# Side-chain recognition between a nanobody and a YCII-related protein

The target was a YCII-related domain-containing protein from Actinomycetes, and the sequence used may represent a single domain. Its site combined a β-strand with neighboring helices and loops, where nonpolar side chains lay among many charged ones.

Target sequence: MTKYVVEFQYNVDREGRQSRHPEHASNLNRLAEDGVLLLAGPLTDDNAGLLLYEAEDRDHLQRLLDDEPYVRGGLVARIRVREWAPGKGSWIAPKHEHGPSQRETAPRTGHSRSPEGNELS

Starting nanobody sequence: QWQLVESGGGLVQAGGSLRLSCTASGFSLRNHRMGWYRQTAGNEREWVAFIRPSGSTDYADSVKGRFTISRDNAKNTVYLQMNSLKPEDTAVYYCATWLRIGDDLTFYWGQGTPVTVSS

Co-folded model of the target and the binder:
Amino acid sequence: MTKYVVEFQYNVDREGRQSRHPEHASNLNRLAEDGVLLLAGPLTDDNAGLLLYEAEDRDHLQRLLDDEPYVRGGLVARIRVREWAPGKGSWIAPKHEHGPSQRETAPRTGHSRSPEGNELS
Amino acid sequence: QWQLVESGGGLVQAGGSLRLSCTASGFSLRNHRMGWYRQTAGNEREWVAFIRPSGSTDYADSVKGRFTISRDNAKNTVYLQMNSLKPEDTAVYYCATWLRIGDDLTFYWGQGTPVTVSS
Repeated sequence: MTKYVVEFQYNVDREGRQSRHPEHASNLNRLAEDGVLLLAGPLTDDNAGLLLYEAEDRDHLQRLLDDEPYVRGGLVARIRVREWAPGKGSWIAPKHEHGPSQRETAPRTGHSRSPEGNELS
Repeated sequence: QWQLVESGGGLVQAGGSLRLSCTASGFSLRNHRMGWYRQTAGNEREWVAFIRPSGSTDYADSVKGRFTISRDNAKNTVYLQMNSLKPEDTAVYYCATWLRIGDDLTFYWGQGTPVTVSS
């Protein structure tokens, strides 16, 4: 499994995406329940969205992107994809093995939160 | 220059068939996911079909069983065979693809070909 940072740059504003937003949100919620979408939300000062995926490989990620309602609908002008190895941060759970003497560096657990409380564009 | 040119649109009676073509120039479509979209006056563009480099295809529910996407890599052309056409299939049809430039995928459209299905 590999983590990917994905940025969508939209070609219509938020109002222009509104009719597709229920499908978009439903797809993201399903992917979050499946552990595939780790985090997603709009970039608040740009017509863009940021999404963190965990997928088997780049081809698997591409199939997920192909099915994304905003992407499928042609509402996304550009997608940037970067492979990512997150190791630090308050959302990264510490490793717990054989007592407290171990300190983490690599993520052992993913943050699997429903995007229902997150702003999604 | 990268270019997508659609053709094959026209006027057809309900129940009829049309075959749309989209020819790419400036790049080889062999390694790109190709798609068809359509847009009616006053509405958003609607996805119709994809064909992937692997040859696998997907269709919108509204066209499944009636439309077939295919491609001919030697002619650098993707096709949409539209059968059992209905008045609600009336739209301008666009060919589109994602072109990879470095880490980015950029979405490109053709100019469109109009299809009118009369009842």

In the starting model, the nanobody's CDR3 loop ran along the target strand from A77 to R82, while CDR1, CDR2 and framework residues met the helices and loops around target R20, D66 and R72. All structures and binding effects were computed, and none was tested by experiment.

Each round introduced a mutation into the template, meaning the best nanobody so far, and was judged against it. Numbering is sequential along each chain and follows no antibody convention.

## Round 1: F107W

With F107W in CDR3, predicted affinity fell. Phenylalanine had rested against target G74 and A77 and shared a backbone hydrogen bond with A77. The tryptophan variant could not be placed reliably, so excess bulk was only a possible explanation. The template kept F107.

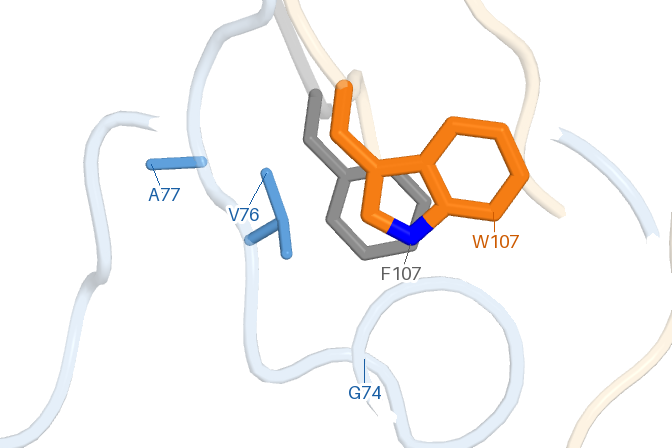
F107W, with the old side chain in gray, the new one in orange, and target G74, V76 and A77 in blue. Here and below, any dashes link polar atoms that lie close in one sampled model; the description keeps to bonds found in a majority of the models.

## Round 2: W98Y

The CDR3 mutation W98Y was predicted to strengthen binding greatly. Tryptophan had spread across target V71 and the stretch from V76 to I79. Tyrosine covered less of this surface, but retained V71 and I79 and formed a hydrogen bond to the V76 backbone. The smaller ring probably fitted better while bringing its hydroxyl to a polar partner. W98Y was carried forward.

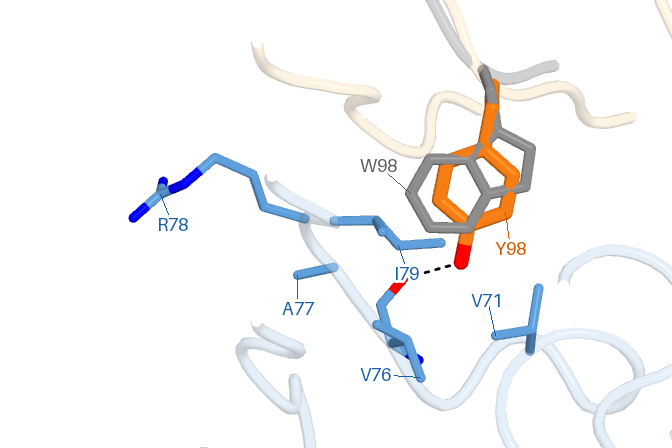
W98Y beside target V71, V76, A77, R78 and I79.

## Round 3: F50W

The F50W variant, altered in CDR2, was predicted to bind worse. Both phenylalanine and tryptophan lay against target R72, so the larger ring gained no new partner. The contacts did not explain the decline, and F50 stayed.

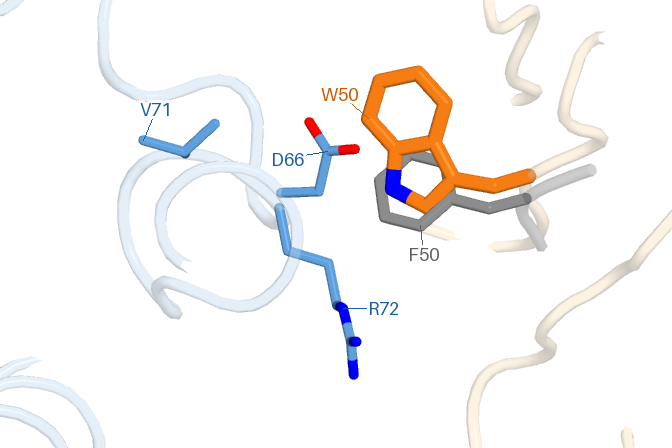
F50W with target D66, V71 and R72.

## Round 4: L105E

Predicted affinity fell sharply with L105E in CDR3. Glutamate preserved the backbone hydrogen bond to target I79 and formed a salt bridge with target R58, but gave up leucine's nonpolar contact with I79. The nanobody also shifted, and its D103 lost a backbone hydrogen bond to target V81. The new charge pair apparently could not replace hydrophobic contact, and leucine was retained.

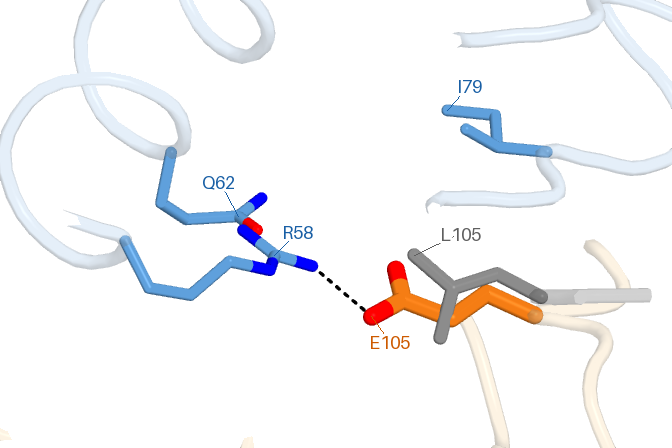
L105E near target R58, Q62 and I79.

## Round 5: R33N

In CDR1, R33N was predicted to weaken binding. Arginine had lain against target D66, pairing with its charge and hydrogen bonding to its backbone. Asparagine offered only a hydrogen bond to D66, and binder F50 lost contact with target R72. Looser packing along this helix may have contributed. The mutation was set aside.

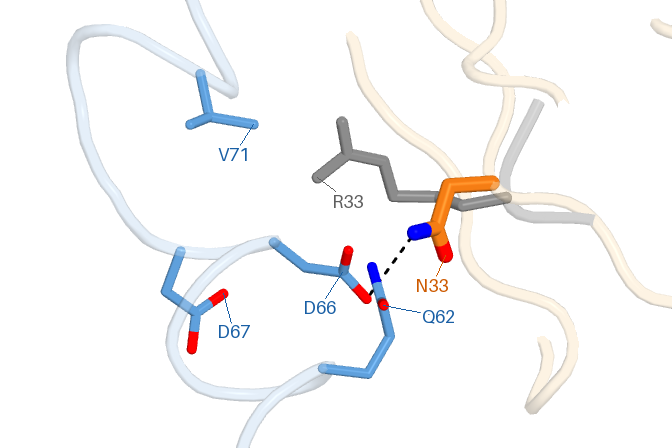
R33N with target Q62, D66, D67 and V71.

## Round 6: R33H

R33H made the nanobody less likely to bind, by the model. Histidine touched target D66 and hydrogen bonded to it, without arginine's salt bridge, and binder F50 gained contact with D66 too. A hydrogen bond to this aspartate thus seemed insufficient to make a side chain favorable. The template was unchanged.

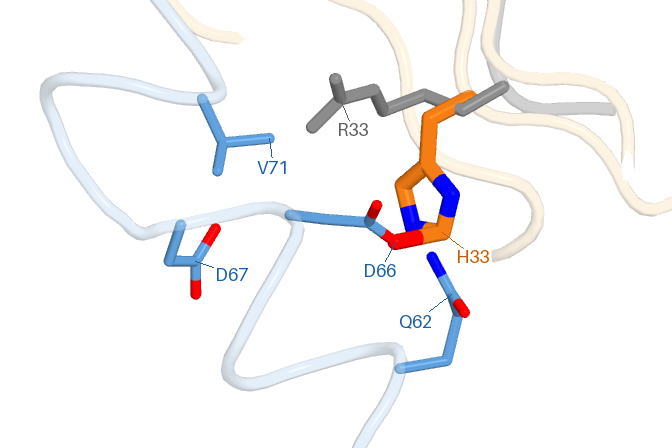
R33H beside target Q62, D66, D67 and V71.

## Round 7: R33Y

The R33Y variant was predicted to bind far worse. Tyrosine still leaned on target D66 but made none of arginine's polar interactions. A bulky, rigid ring may have been hard to accommodate beside the carboxylate, shielding it from water without supplying a partner. Tyrosine was not adopted.

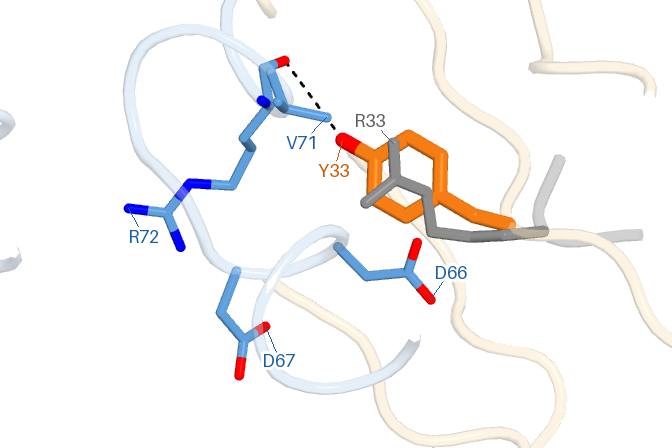
R33Y near target D66, D67, V71 and R72.

## Round 8: D104P

D104P in CDR3 caused a large fall in predicted affinity. Aspartate had formed salt bridges with target R78 and R80, whereas proline merely touched them. Binder D103 switched from target R82 to R80 and lost its backbone hydrogen bond to target V81. Besides removing a charge, proline probably constrained the backbone in a way unsuited to strand pairing. D104 remained.

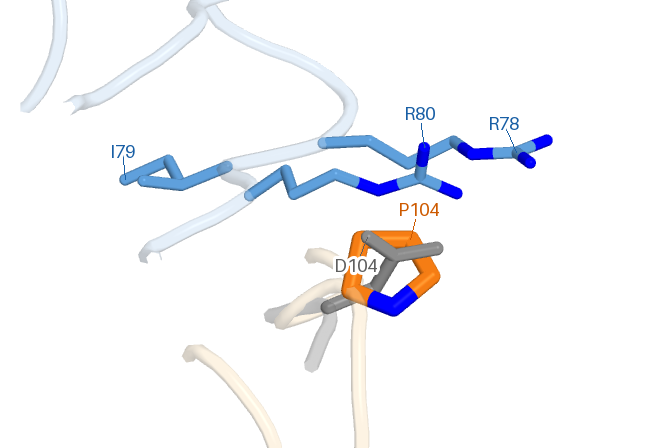
D104P alongside target R78, I79 and R80.

## Round 9: Y98I

With Y98I, the model rated binding much less likely. Tyrosine had contacted target V71 and I79 while hydrogen bonding to the V76 backbone. No dependable arrangement emerged for the isoleucine variant, whose shorter, branched side chain could not have supplied that bond. The template kept tyrosine.

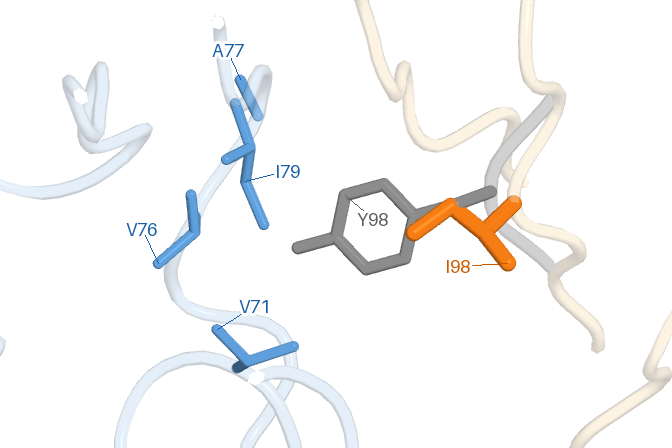
Y98I with target V71, V76, A77 and I79.

## Round 10: F107L

With F107L in CDR3, predicted affinity rose. Leucine preserved phenylalanine's contacts with target G74 and A77, including the backbone hydrogen bond, while binder E44 gained a salt bridge to target R20. Taken with F107W, this suggested that a smaller side chain suited the position, although the local contacts showed no difference. F107L joined W98Y in the template.

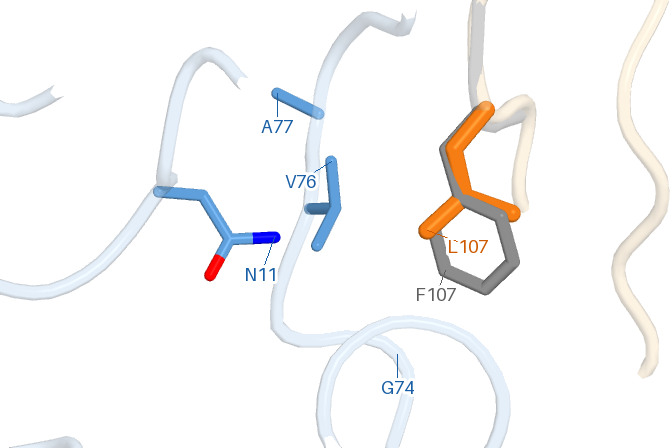
F107L near target N11, G74, V76 and A77.

## Round 11: D103M

The CDR3 mutation D103M left predicted affinity about the same. Methionine gave up the salt bridge to target R82 but still lay along that residue and kept the backbone hydrogen bond to target V81. The negative charge therefore appeared dispensable here. Without a clear gain, D103 stayed.

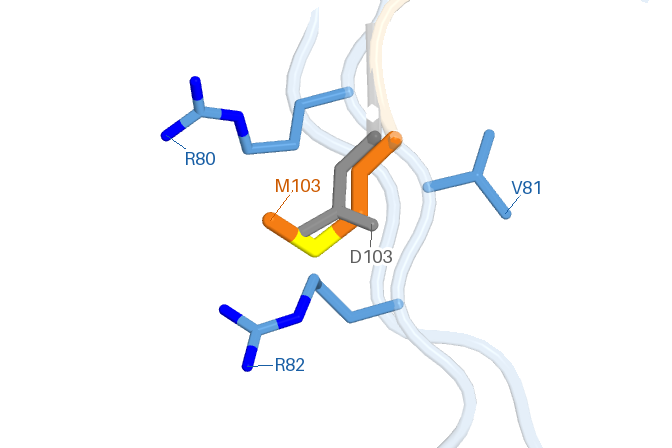
D103M alongside target R80, V81 and R82.

## Round 12: Y98A

Y98A was predicted to weaken binding severely. Alanine removed both the ring that met target V71 and I79 and the hydroxyl that could reach the V76 backbone. This plausibly left a gap, though the modeled complex was too uncertain to show one. The mutation was dropped.

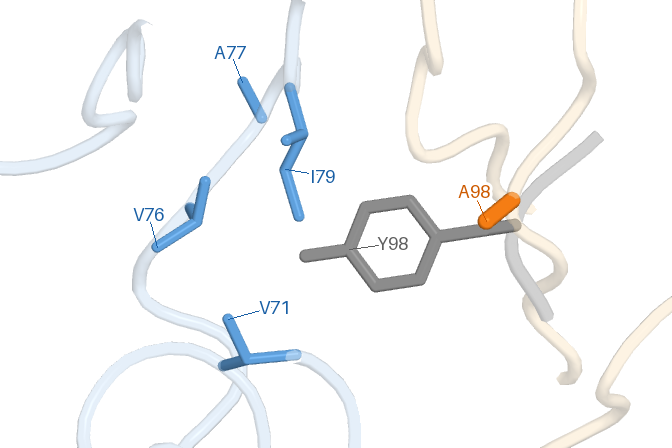
Y98A beside target V71, V76, A77 and I79.

## Round 13: F50N

The F50N variant was predicted to bind about as well as the template. Asparagine only grazed target R72, where phenylalanine had rested. Binder R33 lost its hydrogen bond to the target D66 backbone, and binder E44 lost its links to target S19 and R20. These interactions apparently contributed little on balance. F50 was retained.

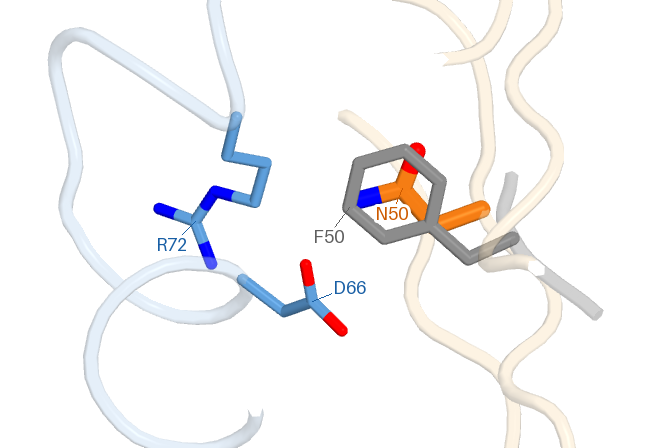
F50N with target D66 and R72.

## Round 14: Y98V

Predicted affinity dropped steeply with Y98V. The model gave no trustworthy placement to compare with tyrosine's contacts at target V71, V76 and I79. As with isoleucine, a short, β-branched side chain seemed a poor substitute for the phenolic ring, and the template stood.

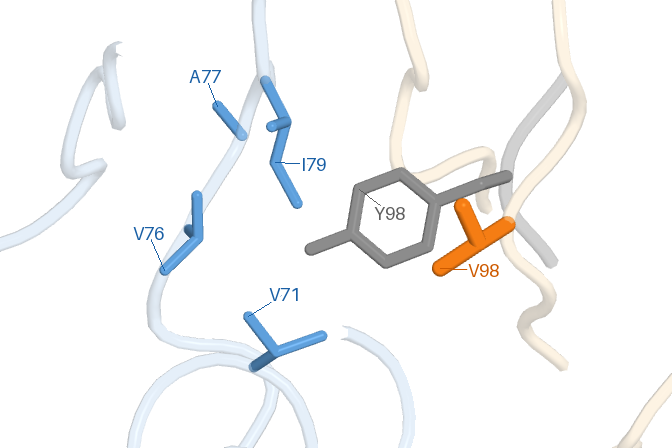
Y98V near target V71, V76, A77 and I79.

## Round 15: Y98L

The nanobody carrying Y98L was predicted to bind worse. Leucine only brushed target D66, V71, V76 and I79, and the hydrogen bond to V76 disappeared. Binder R100 and L105 gained contacts with target R58 and Q62, respectively, while binder R33 lost its salt bridge to D66. Leucine cost less than the other aliphatic replacements, perhaps because its shape better approximated a ring, but Y98 stayed.

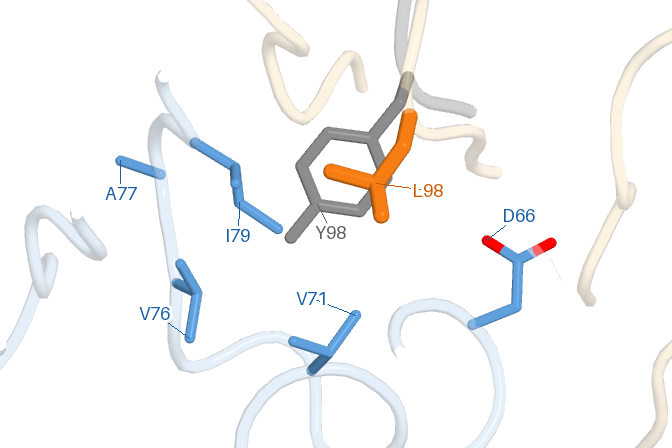
Y98L with target D66, V71, V76, A77 and I79.

## Round 16: R33A

R33A was predicted to strengthen binding. Alanine still touched target D66 despite losing arginine's salt bridge and hydrogen bond. Binder W47 gained contact with target R20 and G73, and binder F50 with D66, while binder E44 and R45 lost their polar links to the target's S19 and R20 region.

The small methyl group may have let the neighboring aromatic residues settle more favorably than the larger replacements had. R33A entered the template.

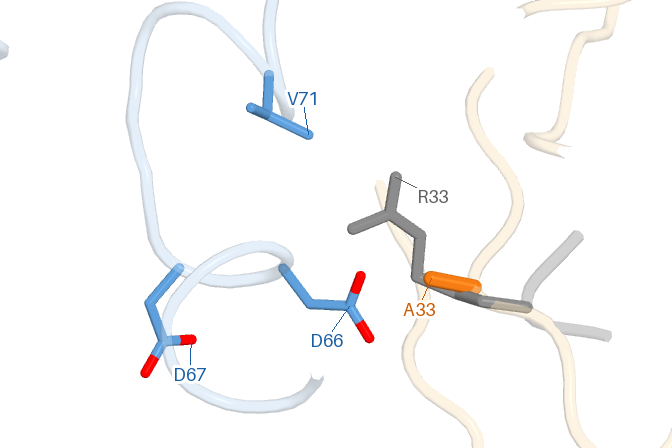
R33A beside target D66, D67 and V71.

## Round 17: R100Y

R100Y in CDR3 made little difference to predicted binding. Tyrosine replaced a potentially repulsive approach to target R58 with a hydrogen bond. Meanwhile, binder D103 traded its backbone bond to target V81 and its packing against R82 for contact with R80, and binder T106 met target R78. Gains and losses may have canceled, and R100 remained.

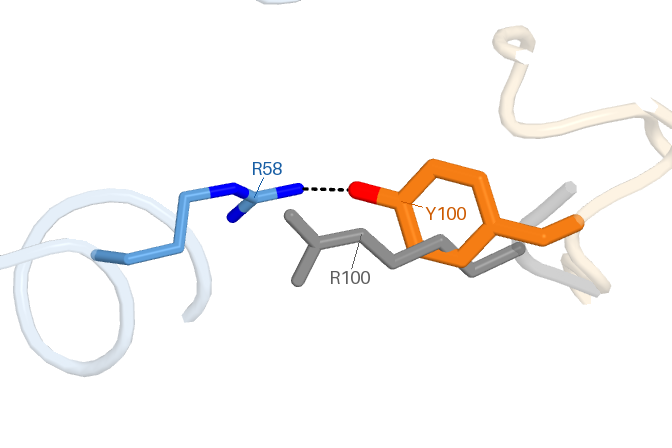
R100Y near target R58.

## Round 18: L105W

Predicted affinity held roughly steady with L105W. Tryptophan kept leucine's backbone bond and contact with target I79 and extended to Q62, L65 and V81. Binder N31 and R100 gained hydrogen bonds to target Q62, and target R58 paired with binder D103 and no longer lay close to R100. Binder D104 lost contact with target R78. The contacts did not explain why this broader interface brought no gain. Leucine stayed.

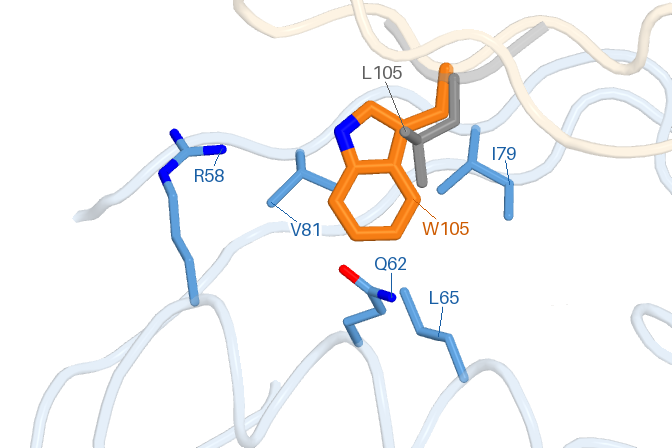
L105W with target R58, Q62, L65, I79 and V81.

## Round 19: D104E

By the model, the D104E variant was about as likely to bind as the template. Aspartate had touched target R78 and formed a salt bridge with R80, whereas glutamate simply lay against R80. Binder D103 took over the salt bridge and binder T106 the R78 contact, which may have compensated. The template kept D104.

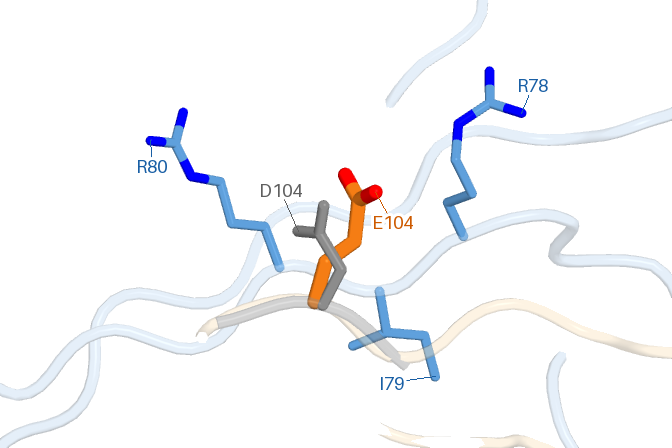
D104E alongside target R78, I79 and R80.

## The final design: R33A, W98Y and F107L

The best design overall combined R33A, W98Y and F107L. It was predicted to bind far better than the starting nanobody, and its interface was modeled with confidence.

Final nanobody sequence: QWQLVESGGGLVQAGGSLRLSCTASGFSLRNHAMGWYRQTAGNEREWVAFIRPSGSTDYADSVKGRFTISRDNAKNTVYLQMNSLKPEDTAVYYCATYLRIGDDLTLYWGQGTPVTVSS

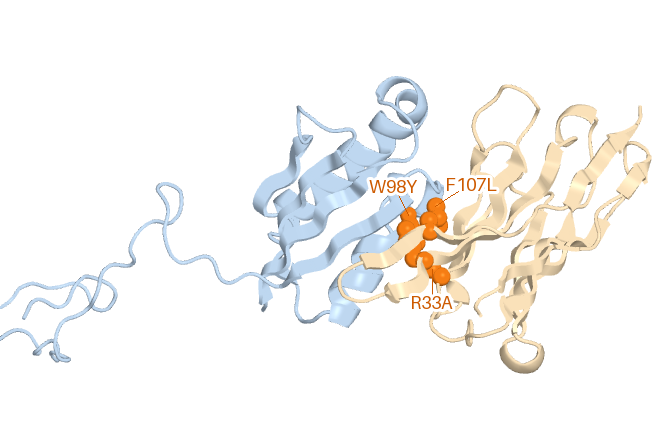
The whole final complex, with the target in pale blue, the binder in pale orange, and side chains that differ from the start as orange spheres.

## What the predictions favored

The predictions favored a CDR3 paired with the target strand, through backbone hydrogen bonds from binder positions 103, 105 and 107 to target V81, I79 and A77. The clearest side-chain preference was for tyrosine at binder position 98, where it combined contact with target V71 and I79 with a hydrogen bond to the V76 backbone. Tryptophan and every aliphatic residue tried there fared worse.

Elsewhere in CDR3, the model preferred leucine to aromatic rings at 107, and leucine or tryptophan to glutamate at 105. Either acidic residue suited 104, facing the target's arginines, but proline did not. Positions 100 and 103 each tolerated an uncharged replacement.

Against the target helices, binder position 33 did best as alanine, with arginine ahead of asparagine, histidine and especially tyrosine. Binder position 50 accepted phenylalanine or asparagine but disfavored tryptophan. Binder Y37, W47, R52 and D58 completed the interface around target R20, D66, D67 and R72, though no mutation tested their importance. Despite the site's many charges, the predictions appeared to favor well-fitted side chains over added bulk or salt bridges alone.